# A minibinder against a UPF0033 domain: reading the interface side chain by side chain

A tryptophan marks one end of this site, just past a loop carrying an arginine, a cysteine and a proline. From there the surface runs along helices that mix small hydrophobic residues with charged ones. The target is a UPF0033 domain-containing protein from Sphingomonadaceae, and the binder is a helical miniprotein of 73 residues.

Target sequence: MVSGVVRIDARGMRCPWPAVRLAKALRGGATSVTVIADDPQAPTELASVATAANAKMEIVLDEVYPTFVVTLR

Starting binder: DEMIEGFEERAKSNSREGLVGAVVLVVIAIEEGDDELLERAKRLAEEFLRRNKDEELKRRAREAIEELFKEAQ

Modelled complex:
């Protein structure tokens, strides 16, 4: 099974659940994951997952909700 | 397995990164049925709880771990 692009709506989730969802998606084969999260700690937690998975994280500035794109190299 | 190694390294942190690493490893181990990884992940989580001084992080870690094992009970 291959899942290339995944979107995760993690609004309303608190630490560590947004990061867990991101990690599960990357482990499952996703190469690009878009996460919407509003927990103040999400940027730190998602960046930690991205680093552990050797992935790049970008913050999307033009979105209404805080949005993070994590891409495997 | 580079991804697992990355999360194991993060789990040794005394910060929110350690919380995330430990919980992610437990999730992966449960989903993949990897008993050896699960024992390592449990050890890392126990060490995080023992050495971390931040009571809010410890509470979050315990809650997450309890939630993960609720299905097994």
């Amino acid at each position: 099974m291959v899942s290339g692009v995944v979107r995760i709506d993690a609004r309303g989730m608190r630490c560590p659940w947004p990061a867990v969802r991101l990690a599960k998606a990357l482990r499952g084969g996703a190469t690009s994951v878009t996460v919407i999260a509003d927990d103040p700690q999400a940027p730190t937690e998602l960046a930690s997952v991205a680093t552990a998975a050797n992935a790049k994280m970008e913050i999307v500035l033009d979105e209404v909700y805080p949005t993070f794109v994590v891409t495997l190299r | 397995d580079e991804m697992i190694e990355g999360f194991e390294e993060r789990a040794k942190s005394n910060s929110r990164e350690g919380l995330v690493g430990a919980v992610v490893l437990v999730v992966i181990a449960i989903e993949e049925g990897d008993d050896e990884l699960l024992e390592r992940a449990k050890r890392l989580a126990e060490e995080f709880l023992r050495r971390n001084k931040d009571e809010e992080l410890k509470r979050r870690a315990r809650e997450a771990i309890e939630e993960l094992f609720k299905e097994a009970q």

The structures and binding effects here all come from computation, so they are plausible estimates rather than measurements. Every substitution is in the binder, and each mutant is built on, and compared with, the best design so far.

## The edges of the site

The p.Ile28Met mutant shows about the same predicted binding as the start. Ile28, on binder helix 2, rests against target Arg27; methionine keeps that contact and also reaches target Ala23. Meanwhile binder Arg16 and Leu19 let go of target Cys15, perhaps offsetting any gain. Isoleucine stays.

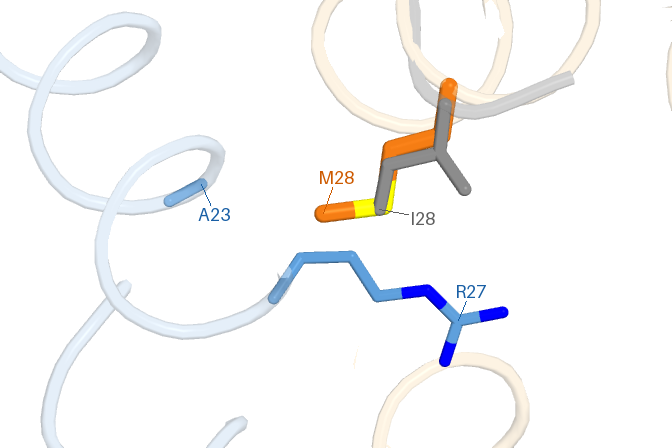
The p.Ile28Met substitution beside target Ala23 and Arg27, with the old side chain gray, the new one orange and target residues blue. The close-ups each come from a single predicted structure, whose polar contacts are dashed; the text goes by what most predictions agree on, which may be fewer bonds.

The model says p.Glu2Ala leaves the interface about as strong as before. Either side chain, at the start of binder helix 1, only grazes target Ala52, so there is probably little to lose. Binder Glu67 slips off target Trp17 at no evident cost, and the substitution is not kept.

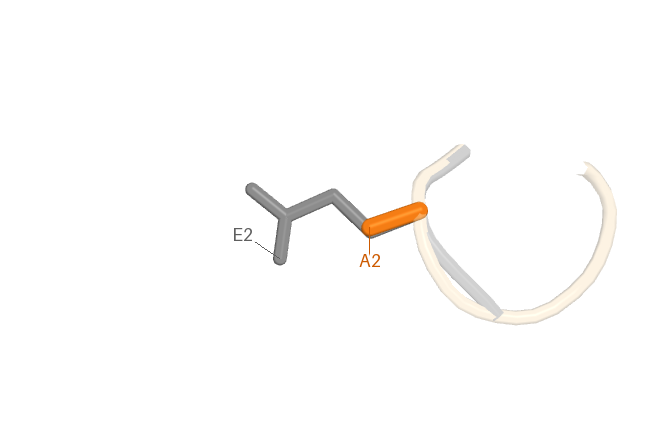
The p.Glu2Ala substitution, with no target residue near enough to draw.

For p.Arg16Tyr, the prediction is no real change from the best design so far. Arg16, on binder helix 2, lies against target Cys15, Gln41 and Glu45 and hydrogen-bonds to Gln41. Tyrosine still meets Cys15 and Gln41 but gives up Glu45 and the hydrogen bond, which suggests those interactions are dispensable here. Arginine remains.

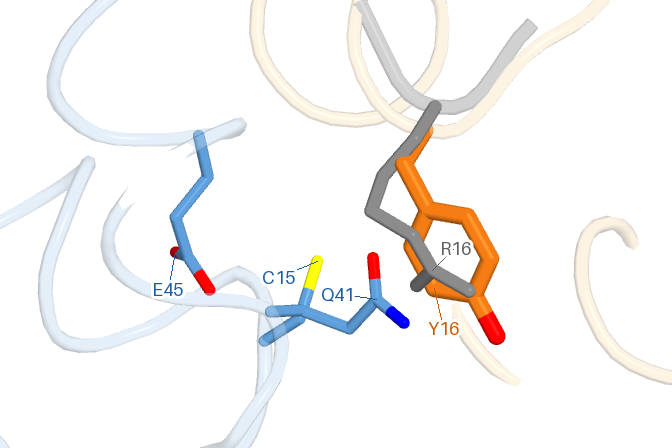
The p.Arg16Tyr substitution with target Cys15, Gln41 and Glu45.

If p.Glu2Asp is applied, binding is expected to stay flat. The shorter acid brushes target Ala52 just as glutamate does. Like the alanine result, this points to a peripheral position, and Glu2 stays.

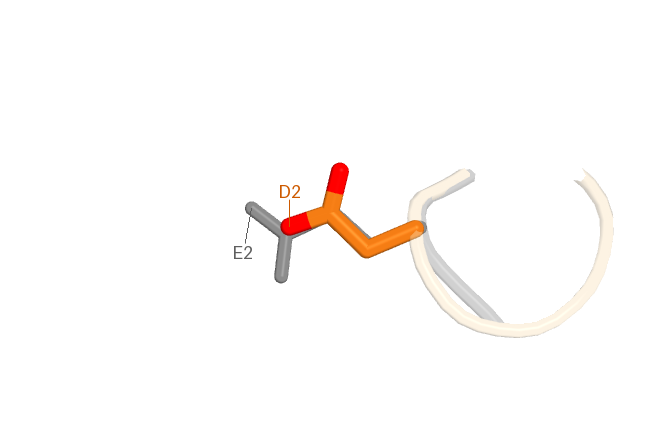
The p.Glu2Asp substitution, with no target residue within drawing range.

## The helical face

The computed effect of p.Val24Leu is a large destabilization of the complex. Both side chains, midway along binder helix 2, contact target Val20 and Ala23. The differences lie elsewhere: binder Met3 gains target Ala23, but binder Ile4, Arg16 and Glu17 lose target Arg27, Glu45 and Ser48, respectively. I suspect that leucine, branching farther from the backbone, fits poorly and shifts the binder. It is discarded.

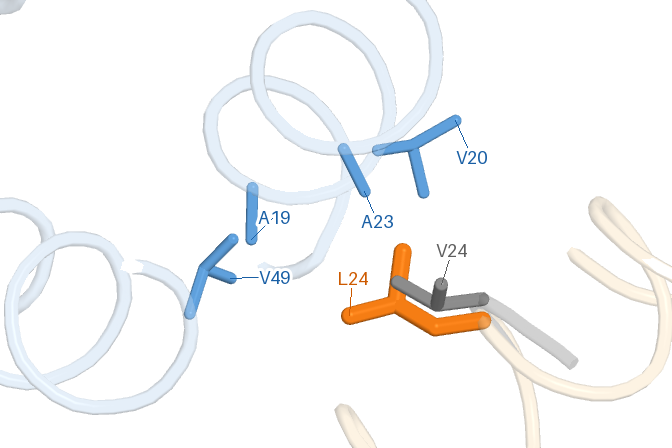
The p.Val24Leu substitution among target Ala19, Val20, Ala23 and Val49.

Predicted affinity after p.Arg10Met turns out higher. Arg10, on binder helix 1, touches only target Ala52, whereas methionine lies across Ser48, Val49 and Ala52. A flexible, uncharged chain plausibly suits this mostly nonpolar patch better than a guanidinium group does.

Farther off, binder Val23 picks up target Trp17 and Val20, and binder Glu67 hydrogen-bonds to that tryptophan, while binder Leu19 and Val20 release target Cys15 and Ala19. This becomes the best design so far.

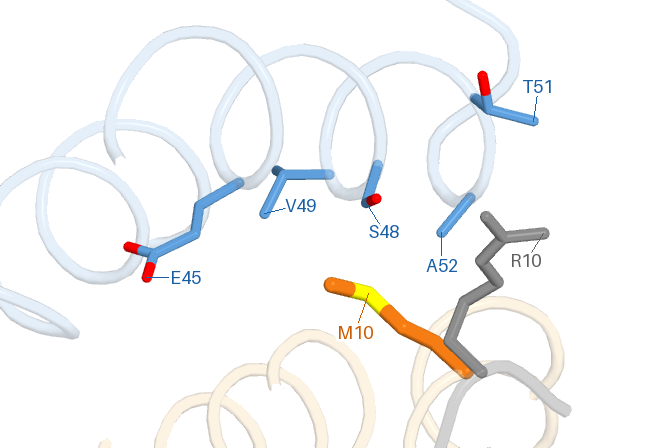
The p.Arg10Met substitution with target Glu45, Ser48, Val49, Thr51 and Ala52.

## Around the target's Arg27 and Lys24

The p.Ile4Met + p.Phe7Met + p.Ile28Gln + p.Glu32Val mutant shows sharply reduced predicted binding. Beforehand, binder Ile4 and Ile28 lean on target Arg27, binder Glu32 forms a salt bridge with it, and binder Phe7 covers target Ala23, Val49 and Ala52. The mutant cannot be placed reliably, so its contacts are unknown. Disturbing the arginine's partners and removing the aromatic ring together may be too much, but no single substitution can be blamed. None is kept.

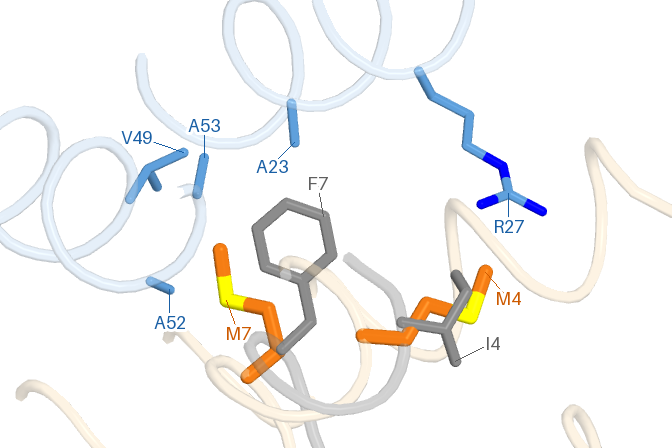
The p.Phe7Met and p.Ile4Met substitutions with target Ala23, Arg27, Val49, Ala52 and Ala53.

According to the model, p.Val27Asp strengthens the interface. Val27, on binder helix 2, makes nonpolar contact with target Val20 and Lys24. Aspartate still touches that valine and now forms a salt bridge with the lysine, which binder Glu31 also engages. The added charge pairing seems to outweigh the losses: binder Arg16 leaves target Cys15, binder Val23 leaves target Trp17, and binder Glu67 loses its hydrogen bond to that tryptophan. Asp27 is carried forward.

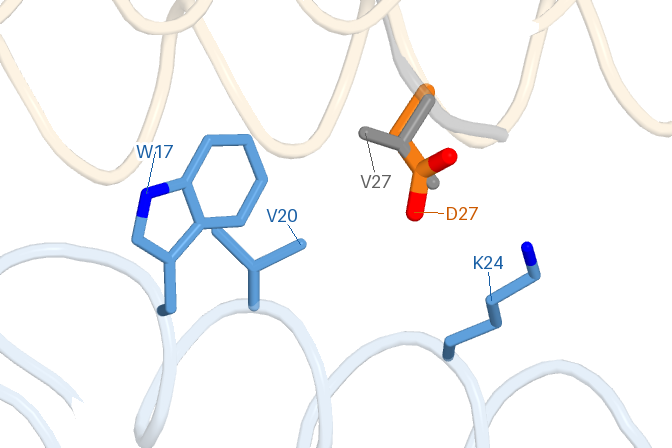
The p.Val27Asp substitution with target Trp17, Val20 and Lys24.

## The cysteine loop and its neighboring helix

For p.Gly21Ala + p.Glu31Asp + p.Arg60Lys, the prediction is essentially level with the best design so far. Binder position 21 has no consistent target contact with either residue, and Asp31 preserves the salt bridge to target Lys24. On binder helix 4, Arg60 hydrogen-bonds to the backbone of target Cys15 but sits near the like charge of target Arg14. Lysine sheds both interactions and merely skims Cys15, possibly an even trade. The set is not retained.

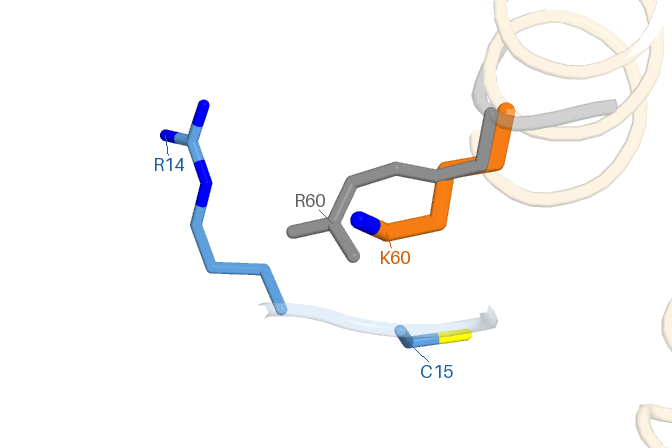
The p.Arg60Lys substitution beside target Arg14 and Cys15.

With p.Val24Ile + p.Leu44His + p.Glu67Arg applied, binding is expected to go up. Binder Ile24 keeps target Val20 and Ala23, and binder Arg67 lies against target Trp17 as glutamate did. Position 44, on binder helix 3, has no steady contact before or after. Binder Arg16 and Arg60 both gain packing against target Cys15.

Isoleucine keeps valine's beta branch, which may be why it is accommodated where leucine is not, and arginine can form cation–π interactions with tryptophan. Neither idea is tested alone, and all three substitutions go forward together.

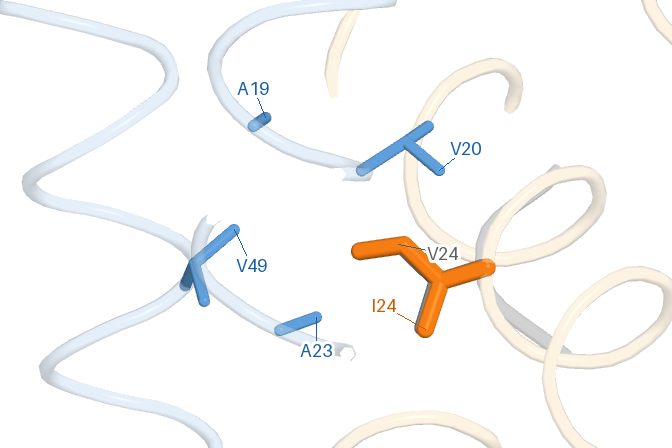
The p.Val24Ile substitution among target Ala19, Val20, Ala23 and Val49.

## Across binder helices 1 and 2

The modelled outcome of p.Ile28Tyr is a much less stable complex. Tyrosine still contacts target Arg27, but packing is lost between binder Asp27 and target Val20, binder Glu31 and target Lys24, and binder Arg60 and target Cys15. Since methionine is tolerated here, the likely trouble is a broad, rigid ring displacing the helix. Isoleucine stays.

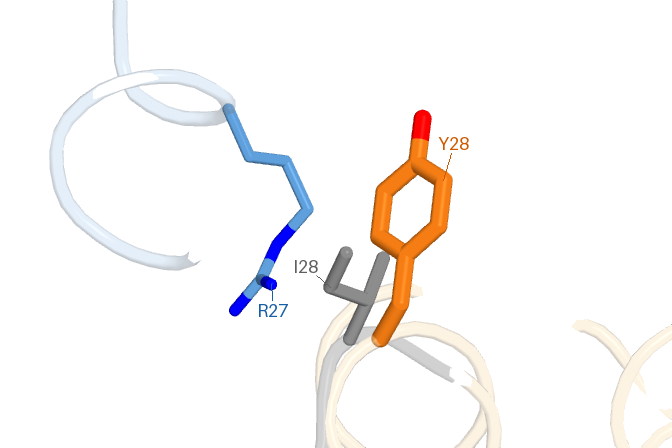
The p.Ile28Tyr substitution beside target Arg27.

Predicted affinity after p.Met3Phe + p.Ile4Leu + p.Phe7Glu + p.Val23His comes out far lower. In the parent, binder Met3 meets target Leu26, Arg27 and Ala53, with Ile4 and Phe7 in their usual places alongside, and binder Val23 contacts target Pro16 and Val20. No dependable binding geometry emerges for the mutant. A carboxylate on the nonpolar patch under Phe7 is a reasonable suspect, though it is never tested alone. The set is dropped.

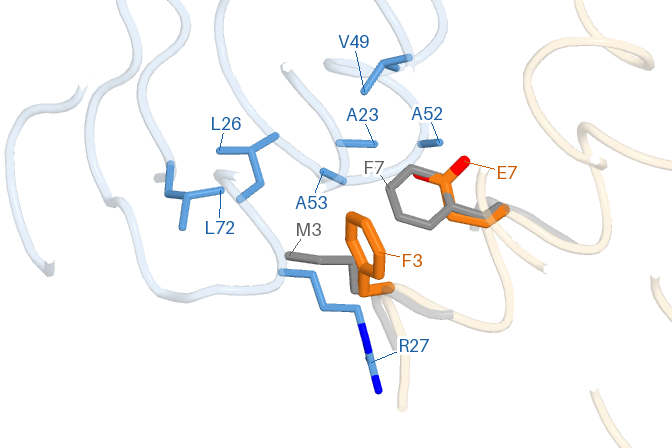
The p.Met3Phe and p.Phe7Glu substitutions with target Ala23, Leu26, Arg27, Val49, Ala52, Ala53 and Leu72.

The p.Leu19His mutant shows little change in predicted binding. On binder helix 2, histidine rests on target Pro16 just as leucine does, while binder Arg16 loses target Cys15. This position apparently accepts a more polar side chain, but with no gain it is not adopted.

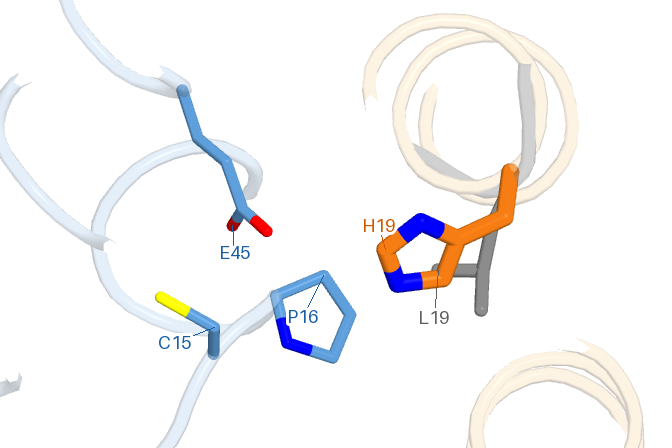
The p.Leu19His substitution with target Cys15, Pro16 and Glu45.

The model has p.Met3Ala + p.Glu17Leu + p.Asp27Lys + p.Ile28Leu weakening the interface severely. Binder Ala3 loses target Leu26 and Arg27 and only grazes Ala52 and Ala53. Binder Leu17 trades glutamate's hydrogen bond and packing with target Ser48 for contact with Glu45. Binder Lys27 puts a positive charge beside target Lys24 in place of the salt bridge, while binder Leu28 keeps target Arg27.

Binder Met10, Arg16 and Ala64 also lose target Val49, Glu45 and Pro16, respectively. The charge reversal and the truncated methionine both look costly, but their shares cannot be separated. Nothing is kept.

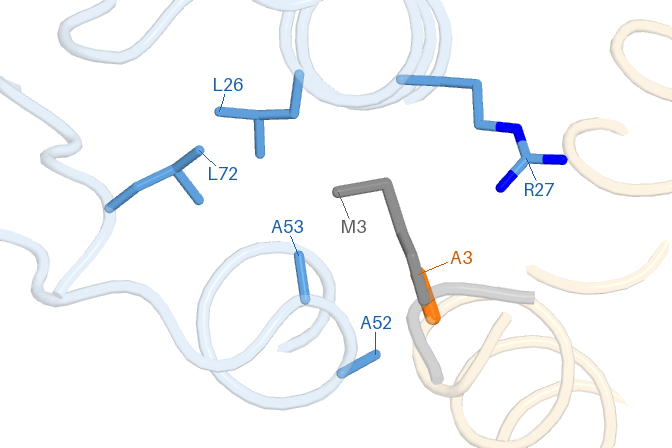
The p.Met3Ala substitution with target Leu26, Arg27, Ala52, Ala53 and Leu72.

## Near the target's Pro16

For p.Val20His, the prediction is a step down from the best design so far. Binder Val20 touches target Glu45; histidine adds target Pro16 and Ala19, while binder Arg16 loses its packing on target Gln41. More contact need not mean a better fit, and the larger, polar ring may crowd this spot. Valine stays.

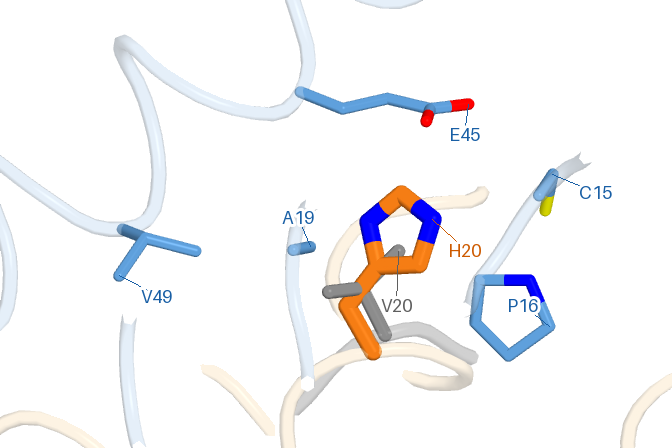
The p.Val20His substitution among target Cys15, Pro16, Ala19, Glu45 and Val49.

If p.Leu19Met + p.Glu31Asp + p.Arg51Glu + p.Arg60Lys is applied, binding is expected to rise. Binder Met19 only brushes target Cys15 and Pro16, where leucine sat against the proline. Asp31 keeps the salt bridge to target Lys24, and position 51, on binder helix 3, has no consistent contact either way. Binder Lys60 holds target Cys15, gives up Pro16 and avoids the close approach to Arg14. Binder Glu17 gains target Thr44, while binder Val23 loses target Pro16 and Val20.

Reduced repulsion may help, but Asp31 and Lys60 also appear in an earlier, neutral mutant, and the contacts do not clearly explain the gain. All four are kept.

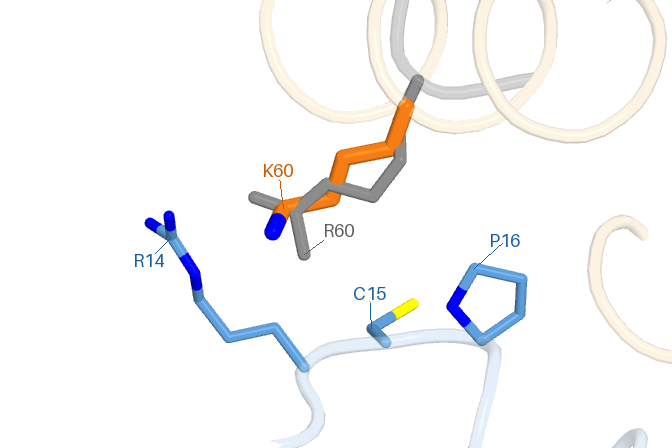
The p.Arg60Lys substitution with target Arg14, Cys15 and Pro16.

## What the target asks of a binder

That last mutant is the best overall, with a confidently modelled interface and far better predicted binding than the start. It carries p.Arg10Met + p.Leu19Met + p.Val24Ile + p.Val27Asp + p.Glu31Asp + p.Leu44His + p.Arg51Glu + p.Arg60Lys + p.Glu67Arg.

Final binder: DEMIEGFEEMAKSNSREGMVGAVILVDIAIDEGDDELLERAKRHAEEFLRENKDEELKRKAREAIERLFKEAQ

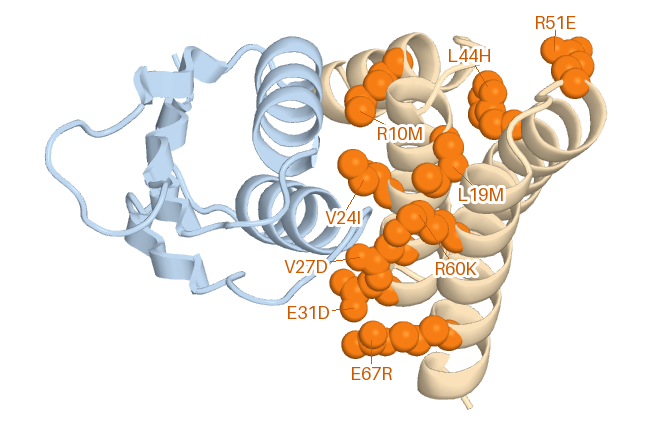
The final complex, with the target pale blue, the binder pale orange and side chains that differ from the start as orange spheres.

The predictions favor hydrophobic cover for target Ala23, Leu26, Val49, Ala52 and Ala53, supplied by binder Met3, Phe7 and Met10. They also favor acids facing the target's basic residues: binder Asp27 and Asp31 for Lys24, and binder Asp1 and Glu32 for Arg27, which binder Ile4 and Ile28 also flank. Of these, only Met10 and Asp27 are shown individually to improve the prediction.

In the middle, beta-branched residues do best at binder positions 20 and 24. Binder Ala64, Arg67 and Leu68 cover target Trp17, and binder Lys60 meets Cys15. Binder positions 2, 16 and 19 appear more forgiving.

The predictions argue against leucine at binder position 24, histidine at 20 and tyrosine at 28. Less certainly, since the evidence comes from combined substitutions, they discourage a positive charge facing target Lys24 and the loss of the hydrophobic residues on binder helix 1.